A histidine on a surface helix stood at the heart of this site, offering a ring that could both pack against side chains and form hydrogen bonds. Leucines lay along the same helix, with an exposed β-strand on one side and a loop on the other. The target was a NUDIX hydrolase from Kordiimonas, possibly one domain of the full protein, and the binder was a 64-residue miniprotein. All structures and binding effects described here were predicted by computation, and none was measured in a laboratory.

Target sequence: MSDPKLTKRTELYAHTYLRVVEDRYDHEEEELRYLVKEDPDFSVVGAVTEGGKVLMLRQFRPGPGRFCFDMPAGMIDPGDTALETAHKELLEETGYVAAEMTLVAETYVSAYSTARKHIFLARGCTPIQAPEEEENVVAEPVLMDVEDFIALVRAEPIIDLDCALILADSLGHKLF

Starting binder sequence: MSDDVKEVLVENGVSPDAPYRKGKAHVDGKDIRNYAVPFINKEGKKRILFVPEEAEVLFELPLN

This is the structural model for those sequences.
């Protein structure tokens, strides 16, 4: 069964970080119509410090409408690589530089978004500066012992659970 | 650090004797060994330059 063919994309809404399109596809003499979020890809980083602690963020997330624990991450700008973005977002959001950065997975974010998520593991992270302040961002880095990180992943909905599970596995903890 | 890498540093306004951090990346089946080199550019702004052992620039990021 071959993929349906995209025949038309119509922009319905566009604002700085939110773009919605209607996509029309031809499939076996039928027209399919979808609302799709047109999102850039992004990089996500499961990070461990040189001292063996897990480096996360506590960040207000407007979708959930609450503070969540999540992983350093950001959109890949045109012309940038996923690797460059992984380093950049780790540095900006936590102030740390990784000694080792490994691409371990790529996955789709949502069935109705164009974005792919590029998942990295970072090891040997050491601080070089304070985290950067950014407009409309309320966040702080959090260092956790591995056991506290595992307890968190078991206890709460977190952003980017897939990255968190891969990080846990790399630390010897297969949670599921 | 090789003379070729040091030459790349100088071409980018970085001392060939600048303190650096060794690093590596594994992406798309490739291993990349690199140096991460903090420096201050000609405009007085703090930067960090990522240079692989192959002596080219991977990328450069601002510092605060």
């Amino acid at each position: 069964m071959s993929d349906p063919k995209l025949t038309k994309r119509t922009e319905l809404y566009a604002h700085t970080y939110l773009r919605v399109v209607e996509d029309r596809y031809d499939h076996e003499e039928e027209e399919l119509r979808y609302l799709v979020k047109e999102d850039p890809d992004f990089s996500v980083v499961g990070a461990v410090t040189e001292g063996g602690k897990v480096l996360m963020l506590r960040q207000f997330r407007p979708g959930p409408g609450r503070f969540c624990f999540d992983m350093p991450a950001g959109m890949i700008d045109p012309g940038d690589t996923a690797l460059e973005t992984a380093h950049k977002e780790l540095l900006e959001e936590t102030g740390y530089v990784a000694a080792e950065m490994t691409l371990v997975a790529e996955t789709y974010v949502s069935a109705y978004s164009t974005a792919r998520k590029h998942i990295f593991l970072a090891r040997g992270c050491t601080p070089i500066q304070a985290p950067e302040e950014e407009e409309n961002v309320v966040a702080e880095p959090v260092l956790m012992d591995v056991e506290d990180f595992i307890a968190l992943v078991r206890a709460e909905p977190i952003i980017d659970l897939d990255c968190a599970l891969i990080l846990a596995d790399s630390l010897g903890h297969k949670l599921f | 650090m090789s003379d070729d890498v040091k030459e790349v540093l100088v071409e980018n306004g970085v001392s060939p004797d600048a303190p650096y951090r060794k690093g590596k990346a594994h992406v798309d089946g490739k291993d990349i060994r690199n140096y991460a080199v903090p420096f201050i550019n000609k405009e007085g702004k703090k930067r960090i330059l990522f240079v692989p052992e192959e002596a080219e620039v991977l990328f450069e990021l601002p510092l605060n």

In the starting model, binder K24 and H26 paired their backbones with the target strand at A99, M101 and L103. Binder F50, F59 and L61 gathered around the histidine, target H87, while the binder's tail reached the loop at Q129. Each variant was built on the working design, the best one up to that point. Edits always refer to binder residues.

## Variant 1: A25F/L61Y/L63Y

A25F/L61Y/L63Y placed aromatic rings at three aliphatic positions. A25 had rested on target L83, L61 on H87, K88 and L91, and L63 on L91, I128 and Q129. With the binder so modified, its predicted affinity fell steeply.

No reliable binding arrangement emerged. Larger side chains probably crowded surfaces that already fitted closely, although no single edit could be blamed.

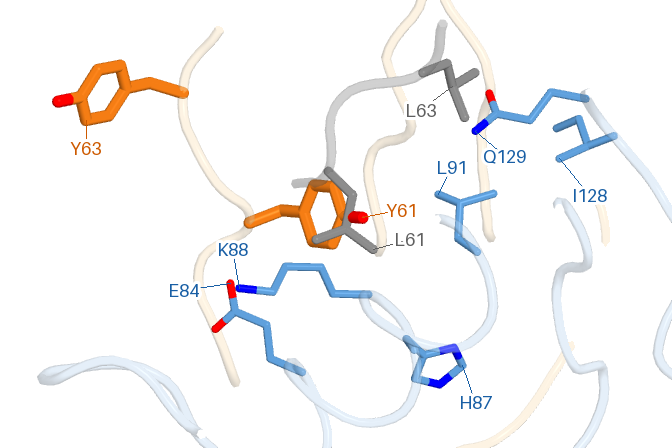
L61Y and L63Y, laid onto the earlier pose near target H87, K88, L91 and Q129, with old side chains gray, new ones orange and target residues blue. Only one of the repeated predictions is pictured each time, with dashes for its possible hydrogen bonds; some don't hold up in repeat predictions, and the text doesn't count them.

## Variant 2: F59W/P62I/N64S

Before F59W/P62I/N64S, F59 lay across target L83, E84 and H87, and P62 grazed L91 and E132. N64 packed against Q129 and hydrogen-bonded to it and to the backbone of A130. Should these edits be made, the prediction ran, recognition would deteriorate sharply.

The binder's position became uncertain. Tryptophan may have been too broad for its place on the helix, or serine too short to reach the loop.

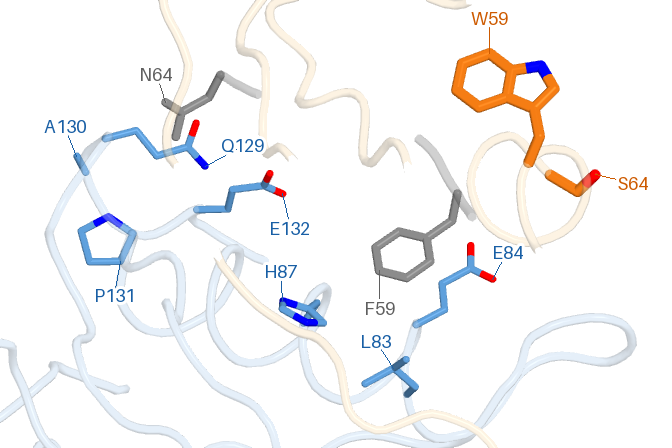
N64S and F59W, laid onto the earlier pose beside target L83, E84, H87, Q129 and A130.

## Variant 3: R21H

R21H replaced an arginine that hydrogen-bonded to target T126 and leaned on I128. When it came to this edit, modelled binding got much worse.

This change alone left the complex without a dependable pose. Arginine carries hydrogen-bond donors at the end of a long, flexible stem, and the shorter histidine probably could not both reach T126 and cover I128.

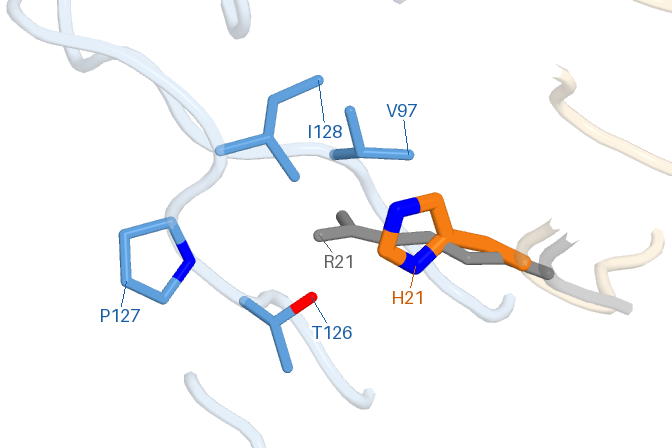
R21H beside target V97, T126, P127 and I128.

## Variant 4: P38L/F50S

P38L/F50S changed a proline that just brushed target I128 and a phenylalanine that packed against H87. Compared with the working design, the pair produced far looser predicted binding.

The variant could not be placed with confidence. Serine would have removed an aromatic partner from H87, while replacing proline could have altered the binder's second strand.

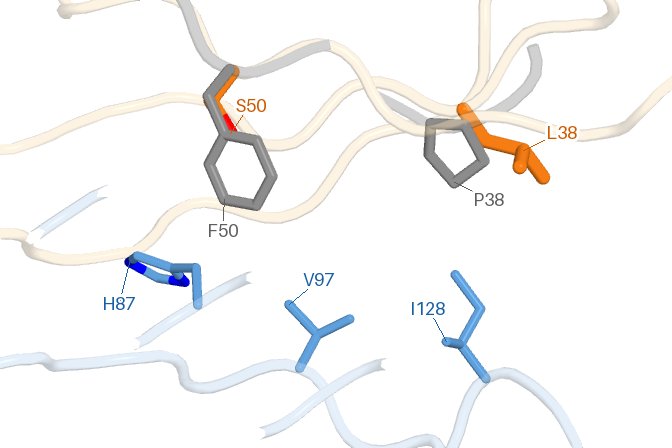
F50S and P38L, laid onto the earlier pose near target H87, V97 and I128.

## Variant 5: D28E/F50K/N64K

D28E/F50K/N64K involved D28, which sat near the like charge of target E106, along with F50 on H87 and N64 at Q129 and A130. Against the working design, the variant likely lost on binding by a wide computed margin.

No trustworthy complex was obtained. Glutamate preserved the potential repulsion, while the lysines replaced a packing ring and a hydrogen-bonding amide with flexible, charged chains. Any of these could have contributed.

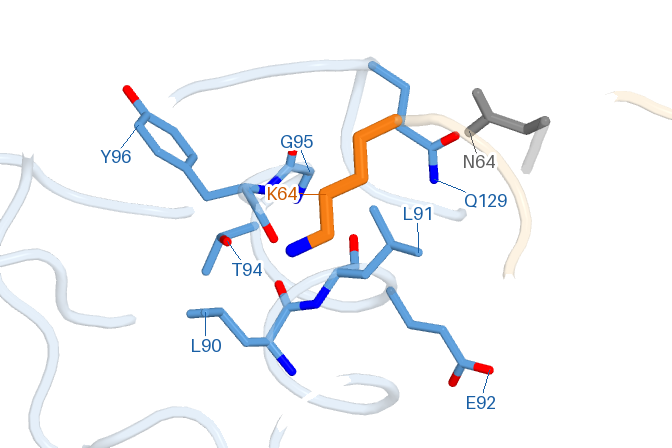
N64K, laid onto the earlier pose near target L91, E92, Y96 and Q129.

## Variant 6: D31L/N34Y

D31L/N34Y altered two residues of the binder's second strand, neither in steady contact with the target. The pair was judged strongly affinity-enhancing in the prediction and was carried into the working design.

Y34 formed a hydrogen bond to target H87, while L31 stayed clear of the interface. Binder H26 also began to pack against target E100 and hydrogen-bond to it. Tyrosine's length plausibly bridged a gap that asparagine could not, although an indirect contribution from D31L could not be excluded.

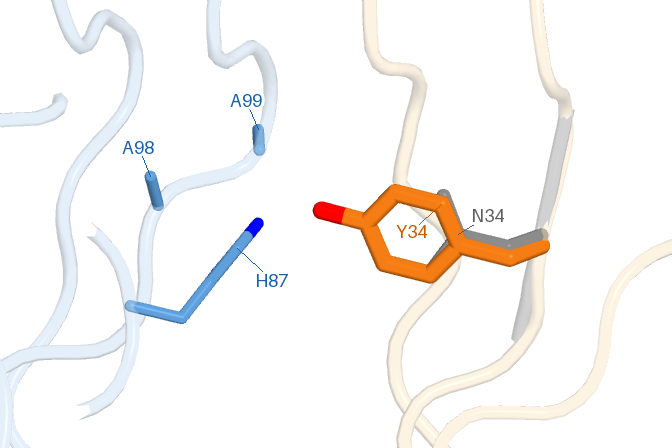
N34Y beside target H87, A98 and A99.

## Variant 7: H26K

H26K exchanged a histidine that hydrogen-bonded to target E100, packed on E100 and T102, and paired its backbone with M101 and L103. Through this edit, the binder's expected affinity fell.

K26 kept the backbone pairing and the T102 contact but lost its hold on E100. A lysine near a glutamate might seem attractive, yet the compact ring apparently supplied a geometry that the flexible chain did not.

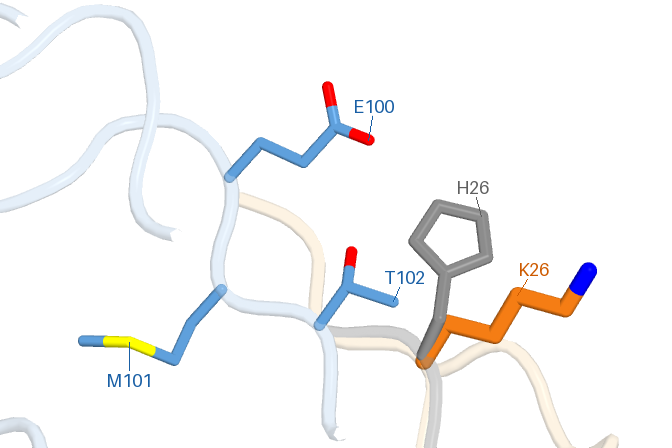
H26K beside target E100, M101 and T102.

## Variant 8: G23D

G23D added an acidic side chain where glycine had only skimmed target A99. With this edit made, recognition was predicted to deteriorate severely.

The model no longer settled on a credible pose. A carboxylate here may have lost its surrounding water without gaining a partner, and target E100 lay close enough to suggest repulsion.

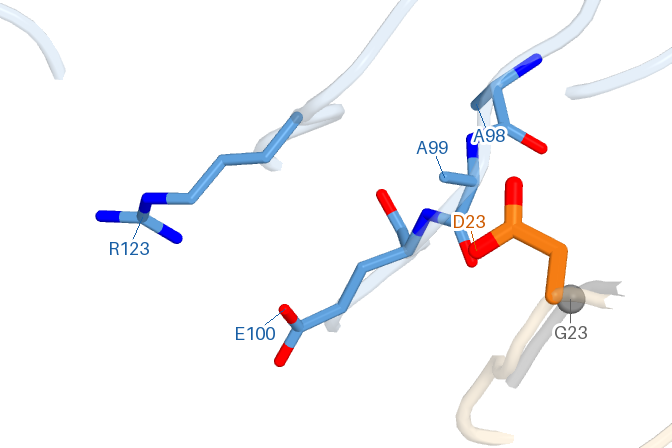
G23D, laid onto the earlier pose near target A98, A99, E100 and R123.

## Variant 9: V14I/G23I/V57I

V14I/G23I/V57I put isoleucine at the same glycine beside target A99 and at two loop valines that had no lasting target contact. As for this combination, computed binding got better, and all three edits joined the working design.

I23 packed against target H87 and A99, while I14 and I57 remained away from the target. Binder Y34 gained packing on H87, and P38 on I128. Filling the space beside the histidine was the likeliest benefit, though it was not isolated. The room found for isoleucine suggested that aspartate's difficulty had been charge more than size.

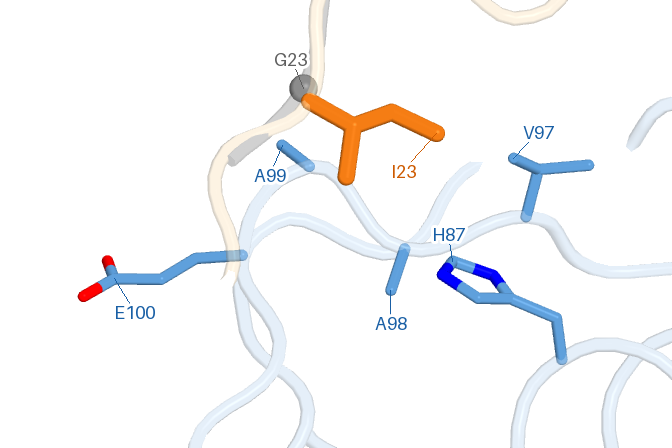
G23I among target H87, V97, A98, A99 and E100.

## Variant 10: H26K

H26K was tried in the updated working design, where H26 still contacted target E100 and T102 and paired with M101 and L103. Relative to that design, it produced looser modelled binding.

Once more the backbone pairing and T102 contact survived, and the E100 interactions disappeared. The same result in two backgrounds strengthened the inference that the histidine side chain mattered.

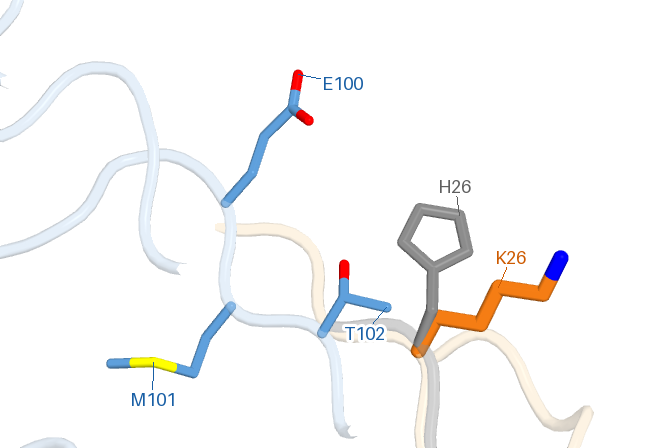
H26K near target E100, M101 and T102.

## Variant 11: L61I

L61I substituted an isomer for the leucine that spanned target H87, K88 and L91. Against the working design, the edit likely lost on binding, according to the prediction.

I61 retained H87 and K88 but no longer packed on L91. Isoleucine branches closer to the backbone than leucine does, so shape probably explained a difference that hydrophobicity could not.

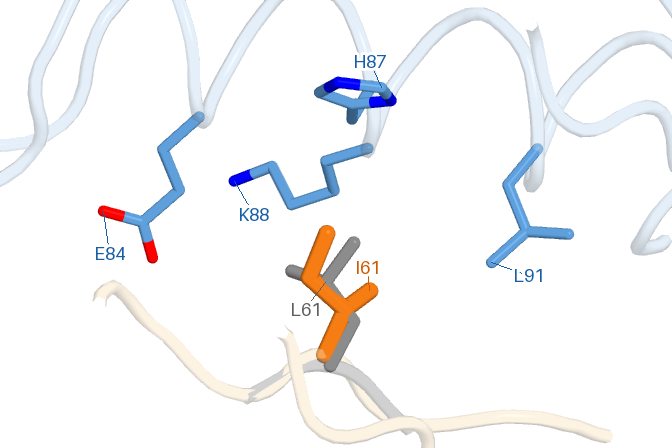
L61I beside target E84, H87, K88 and L91.

## Variant 12: A36L/L63S

A36L/L63S enlarged an alanine with no steady target contact and shortened the leucine lying on target L91 and Q129. The computed verdict was strongly affinity-reducing.

No convincing pose remained. Serine would have left L91 less covered, and leucine at position 36 may have crowded its neighbours, but the two effects could not be separated.

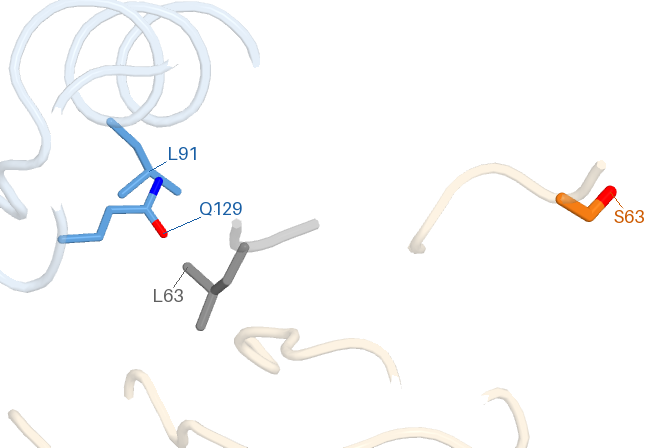
L63S, laid onto the earlier pose beside target L91 and Q129.

## Variant 13: D28S/F50I

D28S/F50I removed the negative charge near target E106 and exchanged the ring on H87 for a branched aliphatic chain. With these modifications, predicted affinity dropped a long way.

S28 only grazed target L103, I50 made no steady contact, and binder P38 lost its packing on I128. Any relief of repulsion was apparently outweighed, perhaps by the missing contact with H87. Serine, lysine and isoleucine at position 50 had all appeared in poorer variants, though always alongside other edits.

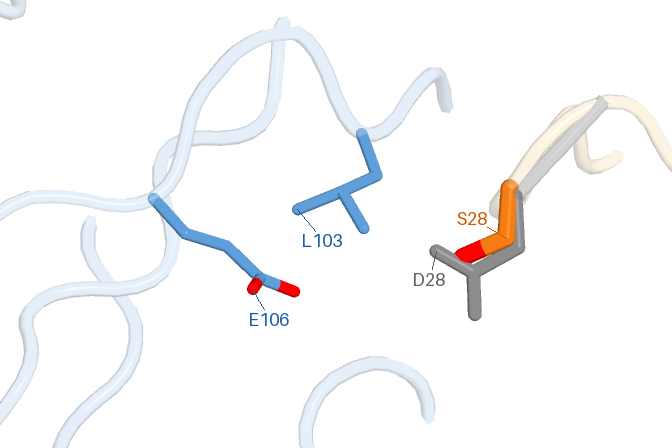
D28S near target L103 and E106.

## Variant 14: R21L/F59N/L63Y

R21L/F59N/L63Y touched three parts of the interface. R21 by then packed on target V97 and I128 and hydrogen-bonded to T126 and the backbone of P127. F59 lay on E84 and H87, and L63 on L91 and Q129. Were these edits made, recognition was expected to deteriorate greatly.

The binding arrangement could not be established. Leucine, like histidine earlier, lacked arginine's reach, and its side chain offered no hydrogen bonds. Losing the F59 ring or enlarging position 63 could also have been responsible.

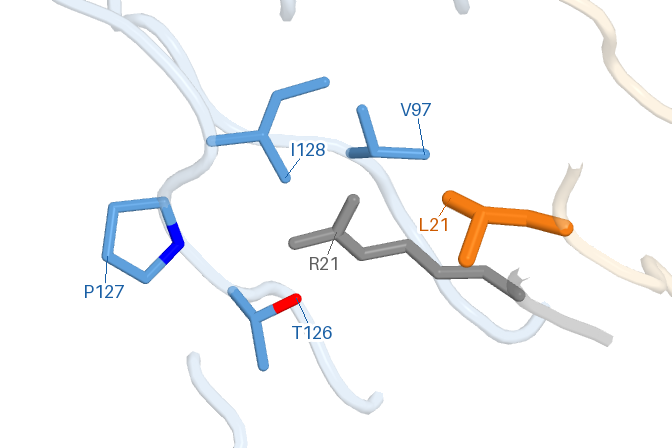
R21L beside target V97, T126, P127 and I128.

## Variant 15: P52S

P52S replaced a proline in the binder's third strand that had no persistent contact with the target. When it came to this edit, predicted binding got better, and the working design took it on.

S52 made no steady contact either, so the interface did not explain the gain. Serine restores a backbone NH and frees the chain from proline's ring, which may have helped the binder's own sheet.

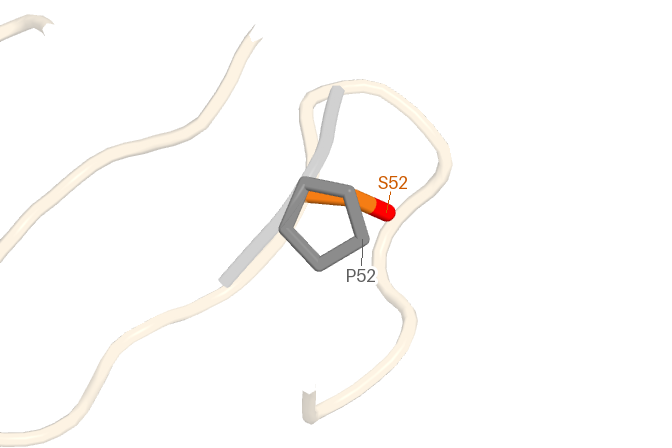
P52S, with no target residue near enough to be drawn.

## Variant 16: A25S/A36V

A25S/A36V changed two alanines, A25 nestled against target L83 and M101, and A36 lightly touching V97. Compared with the working design, they produced much looser computed binding.

S25 kept L83 but traded packing on M101 for a hydrogen bond to its backbone. V36 packed on V97, and binder I23 on A99. Meanwhile, binder R21 lost V97, H26 lost its packing on E100, and N64 lost its bond to A130. A hydroxyl in a nonpolar spot, or valine displacing R21, may have shifted the interface. New contacts were no guarantee of a better fit.

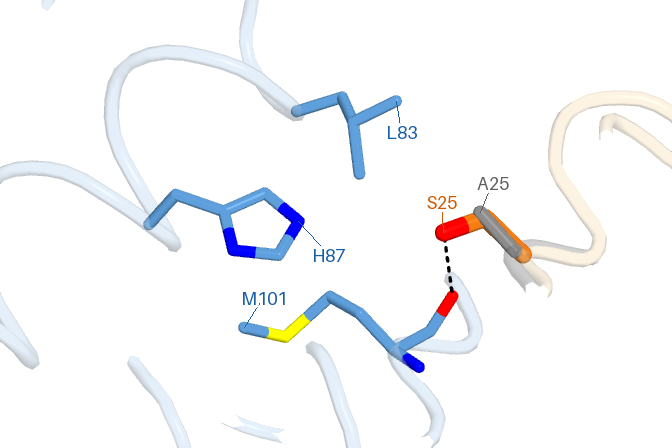
A25S beside target L83, H87 and M101.

## What the target favored

The best design overall was variant 15, carrying V14I/G23I/D31L/N34Y/P52S/V57I. Its predicted binding was far better than that of the start, and its interface was modelled with confidence.

Final binder sequence: MSDDVKEVLVENGISPDAPYRKIKAHVDGKLIRYYAVPFINKEGKKRILFVSEEAEILFELPLN

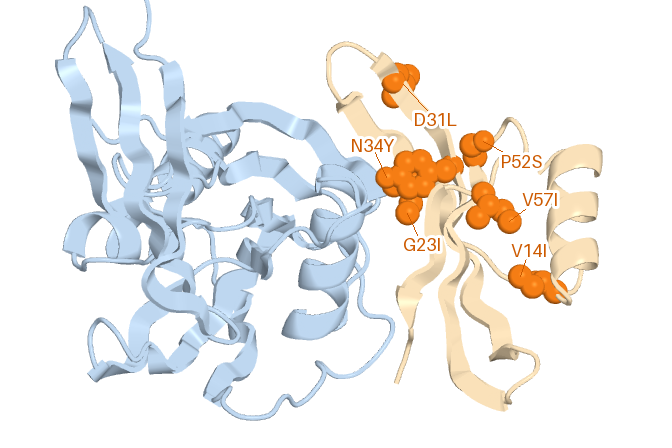
The whole final complex, with the target pale blue, the binder pale orange and side chains that differ from the start as orange spheres.

The predictions favored surrounding target H87 with hydrophobic and aromatic binder residues: I23, F50, F59, L61 and a hydrogen-bonding Y34. Leucine suited position 61, where it also reached target L91. Along the target strand, they favored backbone pairing through binder K24 and H26, a small A25 and nonpolar V27 against target L83, and histidine at 26 to engage E100. At the target loop, they favored the long R21, with L63 and N64 against Q129. Away from the interface, serine was preferred to proline at 52.

The clearest edits to avoid were R21H, G23D, H26K and L61I, each predicted to weaken binding on its own. On less direct evidence from combined edits, the predictions also disfavored enlarging A25 or A36, replacing F50 or F59, and altering L63 or N64.